Student: The target is a DUF6036 domain-containing protein from Ferrimicrobium, with this sequence: MPNEPLTRTDLIVVLHELADALDAAGIEAQLYIVGGAAMVLGYSARDVTRDVDAQYYPKNAINNVAAAIARRHHLPNDWLNDNAAMFISPVKDDEKRRLFLSKGSVTIQTASAEALLAMKIRASRPRMDNFDIAFLCEHLEITSIVQAVDLYETYYPEDRLPKYALTILRAILKLDK

The starting design is a 63-residue minibinder: MDKQRRWAEIGAEVLLDYDEQGEINLSPELIESLRALLTAKDDEEFRERFRKVQRAFFRWEDQ

The two are predicted to dock like this:
Amino acid sequence: MPNEPLTRTDLIVVLHELADALDAAGIEAQLYIVGGAAMVLGYSARDVTRDVDAQYYPKNAINNVAAAIARRHHLPNDWLNDNAAMFISPVKDDEKRRLFLSKGSVTIQTASAEALLAMKIRASRPRMDNFDIAFLCEHLEITSIVQAVDLYETYYPEDRLPKYALTILRAILKLDK
Amino acid sequence: MDKQRRWAEIGAEVLLDYDEQGEINLSPELIESLRALLTAKDDEEFRERFRKVQRAFFRWEDQ
Repeated sequence: MPNEPLTRTDLIVVLHELADALDAAGIEAQLYIVGGAAMVLGYSARDVTRDVDAQYYPKNAINNVAAAIARRHHLPNDWLNDNAAMFISPVKDDEKRRLFLSKGSVTIQTASAEALLAMKIRASRPRMDNFDIAFLCEHLEITSIVQAVDLYETYYPEDRLPKYALTILRAILKLDK
Repeated sequence: MDKQRRWAEIGAEVLLDYDEQGEINLSPELIESLRALLTAKDDEEFRERFRKVQRAFFRWEDQ
């Protein structure tokens, strides 16, 4: 059987364990969760995600605790990863990011709907992101291509809108179907 | 009508169209789940079928 994806309850359990362990070790830590986990935790837009994609510091201490959690919960070694961190400028979301959990010197945050939409447009592939983009456009009340492009350019002023993102945005904003 | 379902209907329709055009190669299981989502009669049926879509995606991605 393939590994089951992480539910919202799974995410809550493992993130609290992560924060508890880091706090008990006296480690000051910050995590900024993006991707599908942010969709599950922040908006209940879907029920499951494959992993927790985040930017986090300090990397080595957090990776060590995450590995221990993976062993206890029989999760993949990369259930928590920073693979997407290179695609985001978290400082651009400082005023809008949402608090998920604060425990002592440990802070876990999720990306805002605006930042999530921009990142999903930037990465866009015909996968679950298809539903995430559609959900976020409805949630943010984006009704025109101009609105979507303006939001995207706030986070990626020098990058063109990807072709597949344009396909899904046109479908969402199309009046005749 | 229910806003929570329209975004998912659009999402499913775009993927099915992309598959028909040969731009992506969805599994038979995933295609069936996407089509079933589009015919959900109420919110309860929609939630159950959307859960099946999500899990079918993960199985498709593991191929």

Where does it sit?

Tutor: Across the target's helices around F131 and I172, and its loops carrying P5, R46 to R50, and P126. The binder mainly uses helices 1 and 3. Every structure and change in binding here comes from computation, not measurement.

Student: Should W7A, in helix 1, go into affinity maturation?

Tutor: Yes; it is predicted to boost binding. Alanine gives up the target's F131 but keeps A134 and F135, while the binder's Q4 gains a backbone hydrogen bond to target S44 and its R6 a salt bridge to target D176. Removing bulk may let the helix settle differently. This becomes the baseline.

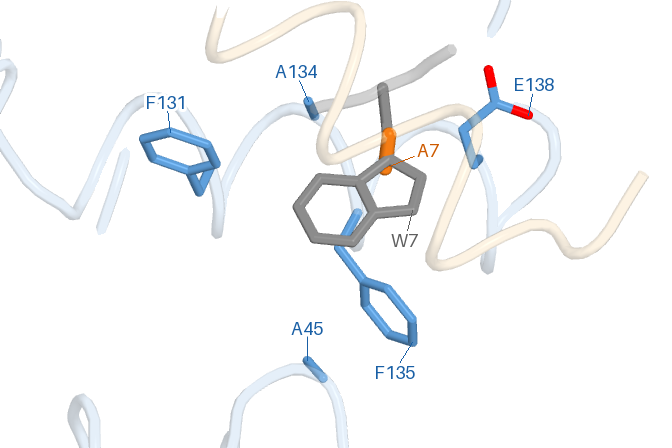
W7A, with the old side chain gray, the new one orange, and target residues including F131, A134 and F135 blue. Throughout, dashed lines are the polar contacts of just the one model drawn; the text follows the consensus of the predictions, so the two can differ.

Student: True or false: Y18Q, further along helix 1, would cost some binding.

Tutor: False; predicted binding is retained. Tyrosine only grazes the target, and glutamine hydrogen-bonds to its N130, so the ring seems dispensable here. The baseline stays.

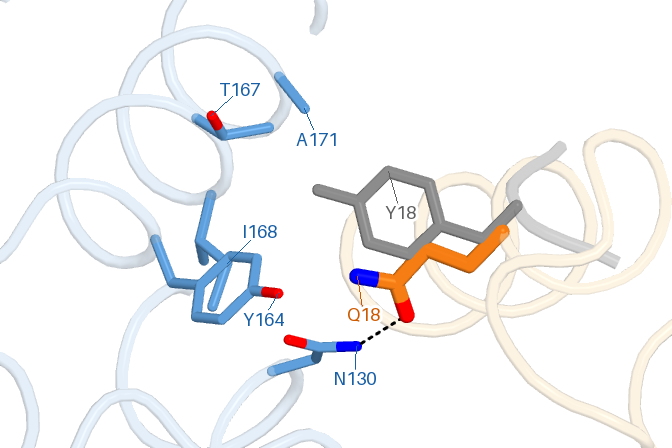
Y18Q beside target N130, Y164 and I168.

Student: Does Y18K improve complementarity?

Tutor: No, modelled binding worsens. Lysine finds no lasting partner, and may bring a charge to the interface's edge with nothing to offset it.

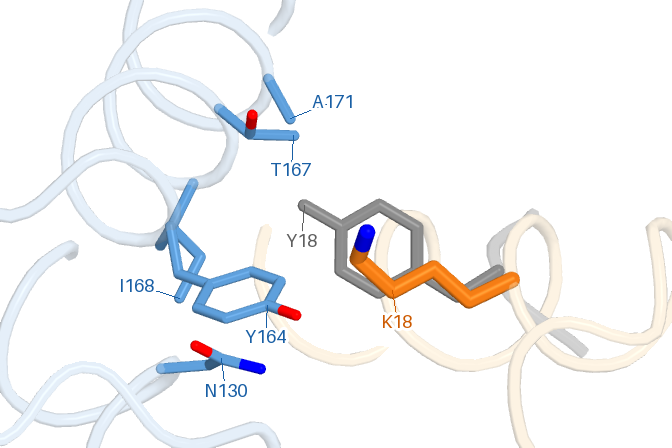
Y18K beside target N130, Y164 and I168.

Student: Should Q4K/D43E/F57I/F58I go forward?

Tutor: Optional; computed binding seems unaffected. In helix 1, K4 keeps the target's S44 and F135. In helix 3, position 43 makes no stable contact, I57 loses target R127, and I58 loses target V48 and R50. Gains and losses could be cancelling. The baseline is unchanged.

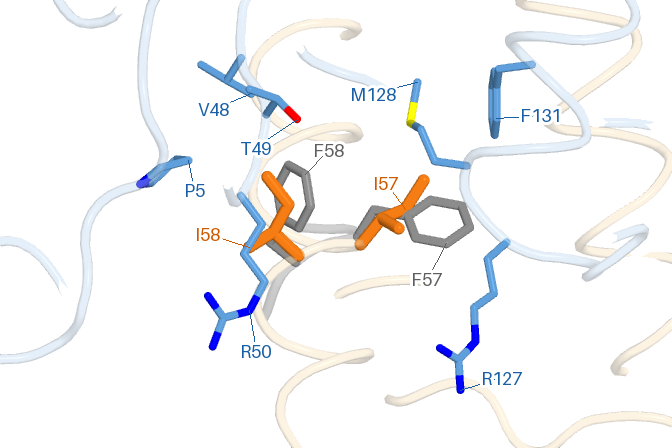
F58I and F57I with target P5, R50, M128 and F131.

Student: True or false: F58L alone would weaken binding.

Tutor: True, some binding is predicted to be lost. Leucine still meets the target's P5, V48 and R50 but misses T49, and the binder's R6 loses its salt bridge. The broader ring probably covers these loops better.

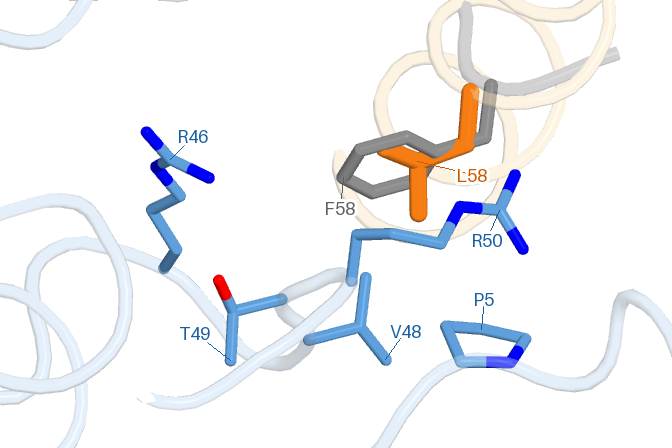
F58L among target P5, V48, T49 and R50.

Student: Does Q4W/A8E/R51V/F58W make a better fit?

Tutor: No, expected binding worsens. The binder's E8 gains a salt bridge to target R46, and V51 touches target V48 instead of D47, but both tryptophan positions lose hydrogen bonds. No single mutation can be blamed.

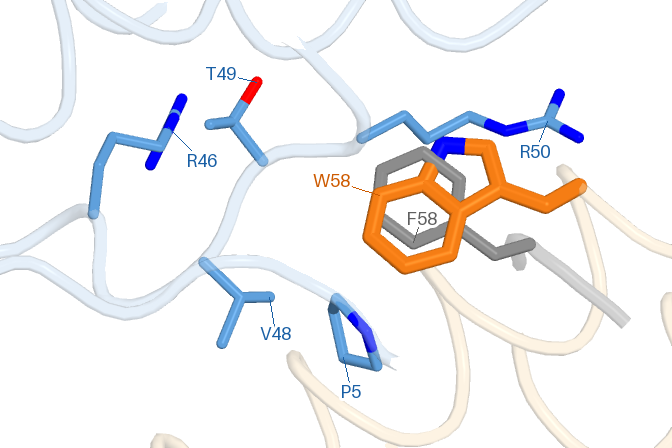
F58W among target P5, V48, T49 and R50.

Student: Should E61W, near the end of helix 3, go into affinity maturation?

Tutor: No; it is predicted to undermine binding severely. Tryptophan still rests against the target's R127 but cannot replace glutamate's salt bridge to it. This arginine-rich patch appears to prefer an acid.

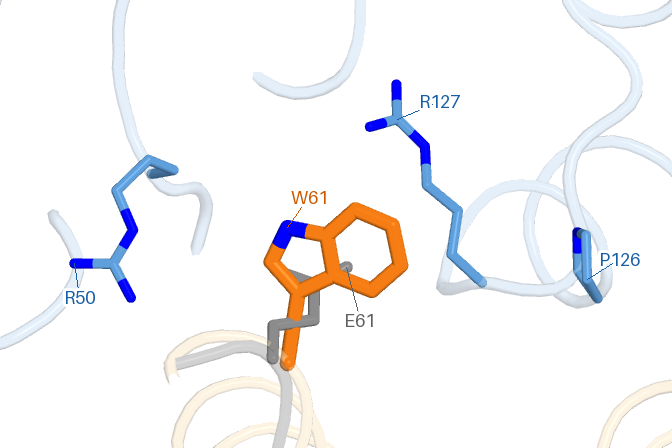
E61W with target R50, P126 and R127.

Student: True or false: Y18R would cost some binding.

Tutor: True, modelled binding drops. Arginine hydrogen-bonds to the target's Y164, but the binder's I24 and Q54 lose target P126 and M128, respectively. With lysine also worse and glutamine tolerated, positive charge looks like the problem.

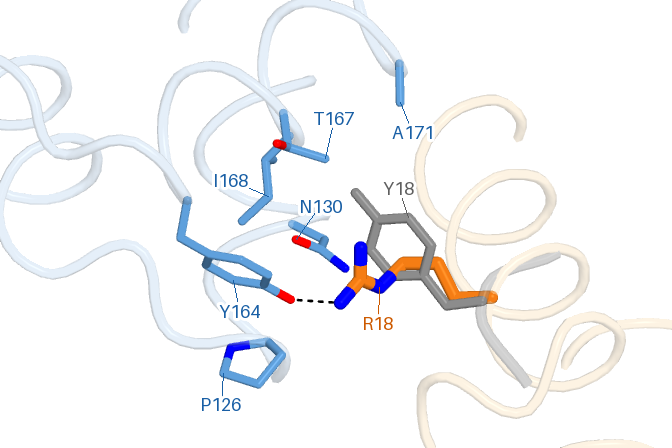
Y18R beside target P126, N130 and Y164.

Student: Does F57I on its own improve complementarity?

Tutor: Yes, predicted binding improves. Isoleucine keeps the target's hydrophobic M128 and F131 while releasing R127. The binder's E61 gains a salt bridge to target R50, and its Y18 reaches target P126. A smaller side chain may let other residues seat better. The baseline is now W7A/F57I.

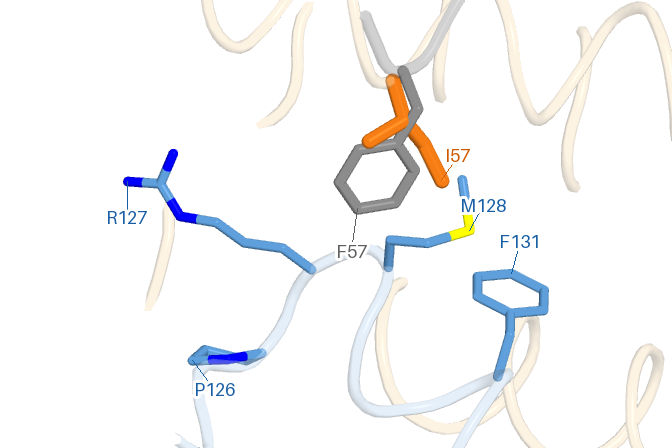
F57I with target R127, M128 and F131.

Student: Should E61Y be added?

Tutor: No; computed binding falls sharply. Tyrosine lies against the target's R127, but the salt bridge to R50 disappears. As with tryptophan, an aromatic ring seems a poor substitute for the charge.

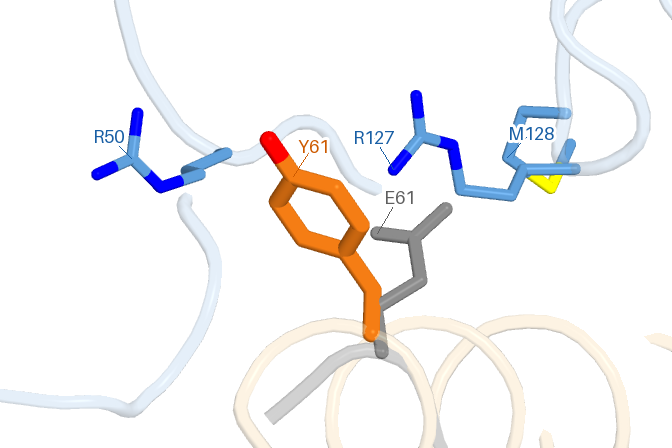
E61Y with target R50, R127 and M128.

Student: True or false: A7Y/A12I/F58W/E61Q would weaken binding.

Tutor: True, and the predicted loss is large. The design cannot be placed reliably on the target, so there are no new contacts to explain it. It enlarges two alanines facing the target's F131 to F135 stretch and removes the acid at 61, all plausible but unseparated causes.

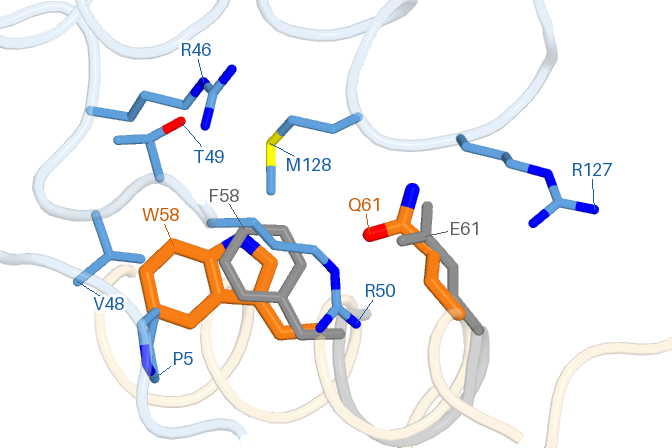
F58W and E61Q laid onto the earlier design's pose, near target P5, R50 and R127.

Student: Does Q4K/D17N/R55Y/D62S improve the fit?

Tutor: Yes, modelled binding improves. In helix 3, Y55 lies against the target's P5 and V48, nonpolar residues that arginine only brushes, while S62 replaces a salt bridge to target R50 with a hydrogen bond. In helix 1, K4 adds contact with target A45, and N17 has no regular partner. The credit belongs to the set, and all four join the baseline.

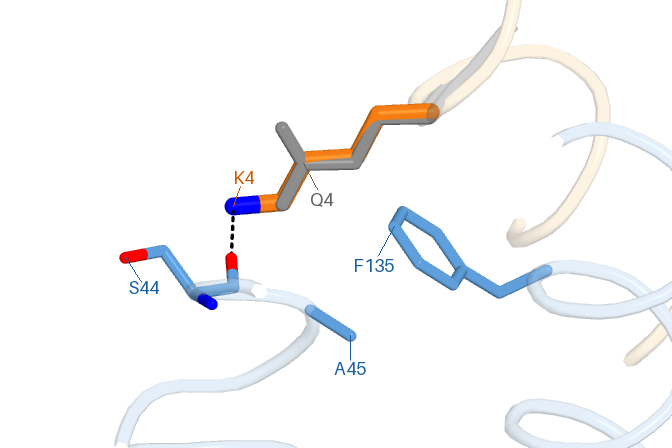
Q4K beside target S44, A45 and F135.

Student: Should R6D, in helix 1, go forward?

Tutor: No; it is expected to undermine binding badly. Arginine hydrogen-bonds to the backbone of the target's L175, whereas aspartate holds on to nothing and may be repelled by the neighbouring D176.

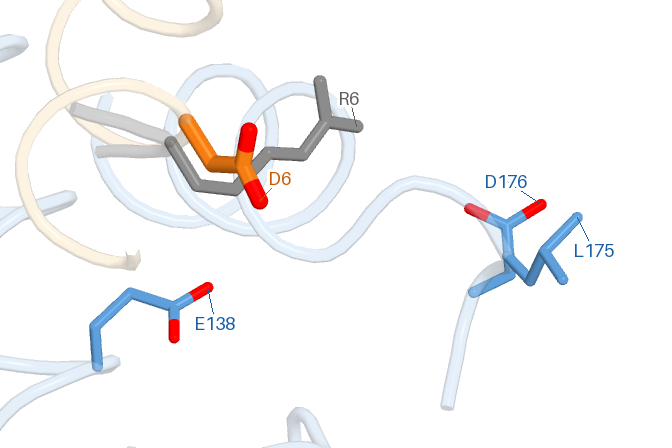
R6D near target E138, L175 and D176.

Student: True or false: A7L/G11A/L15M/Y18W, all in helix 1, would cost some binding.

Tutor: True, predicted binding declines. The binder's A11 and W18 gain contacts, including target N130, but L7 leaves target A134 and F135 for E138 and I172, and M15 trades target P126 for R127. The combined bulk may displace the helix.

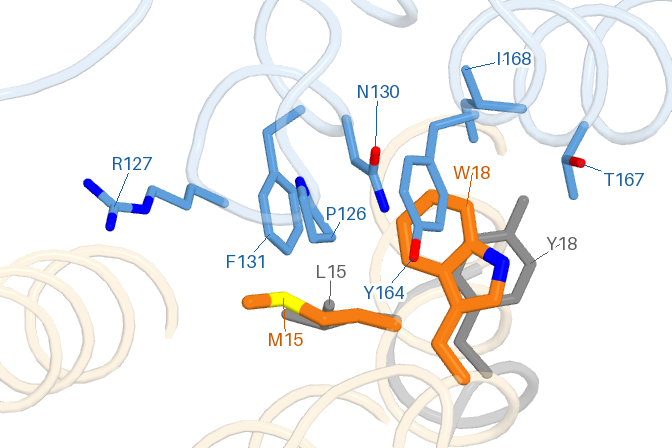
Y18W and L15M with target P126, R127, N130 and Y164.

Student: Does I10L, in the same helix, improve complementarity?

Tutor: No, computed binding worsens. Isoleucine nestles against the target's A134, I172 and L175; leucine keeps only L175 and adds D176. They are the same size, so the position of the branch probably matters.

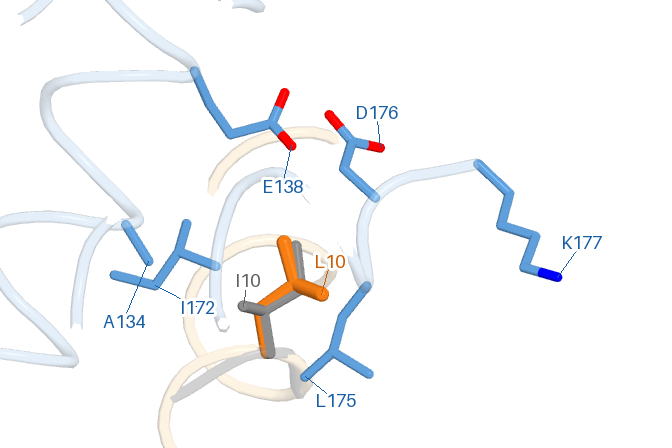
I10L among target A134, I172, L175 and D176.

Student: Should I10F go into affinity maturation?

Tutor: No; it is predicted to weaken binding greatly. Phenylalanine touches only the target's L175, and the binder's V14 loses target A171 and I172. The ring may prop the helix away from this surface.

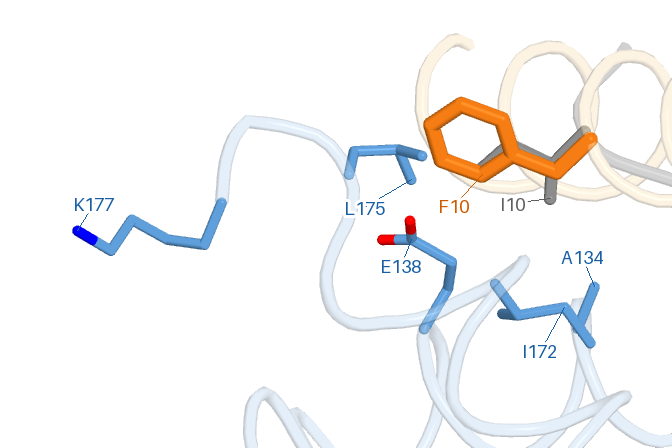
I10F among target A134, I172 and L175.

Student: Which design is best overall?

Tutor: Q4K/W7A/D17N/R55Y/F57I/D62S, which has a confidently modelled interface and is predicted to bind far better than the start: MDKKRRAAEIGAEVLLNYDEQGEINLSPELIESLRALLTAKDDEEFRERFRKVQYAIFRWESQ

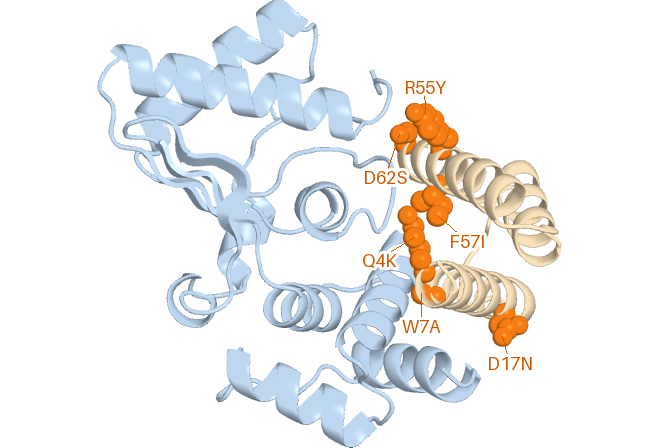
The final complex, with the target pale blue, the binder pale orange, and side chains that differ from the start as orange spheres.

Student: What does this target want from a binder?

Tutor: On helix 1, the predictions favor a small residue at 7 against the target's A134 and F135, isoleucine at 10 for its A134, I172 and L175, and arginine at 6 to reach its L175 backbone. Position 18 accepts neutral tyrosine or glutamine.

On helix 3, they favor isoleucine at 57 against the target's M128 and F131, phenylalanine at 58 by its P5 and R50, and glutamate at 61 beside its R50 and R127. The binder's K4, N17, Y55 and S62 are supported only as a group. Its F50 and V53 cover target F131, and its Q54 hydrogen-bonds to target D47 and V48, though no mutation tests those three.

The predictions argue most strongly against aromatics at binder positions 10 or 61 and aspartate at 6, and also against tryptophan at 7, leucine at 10 or 58, and positive charge at 18.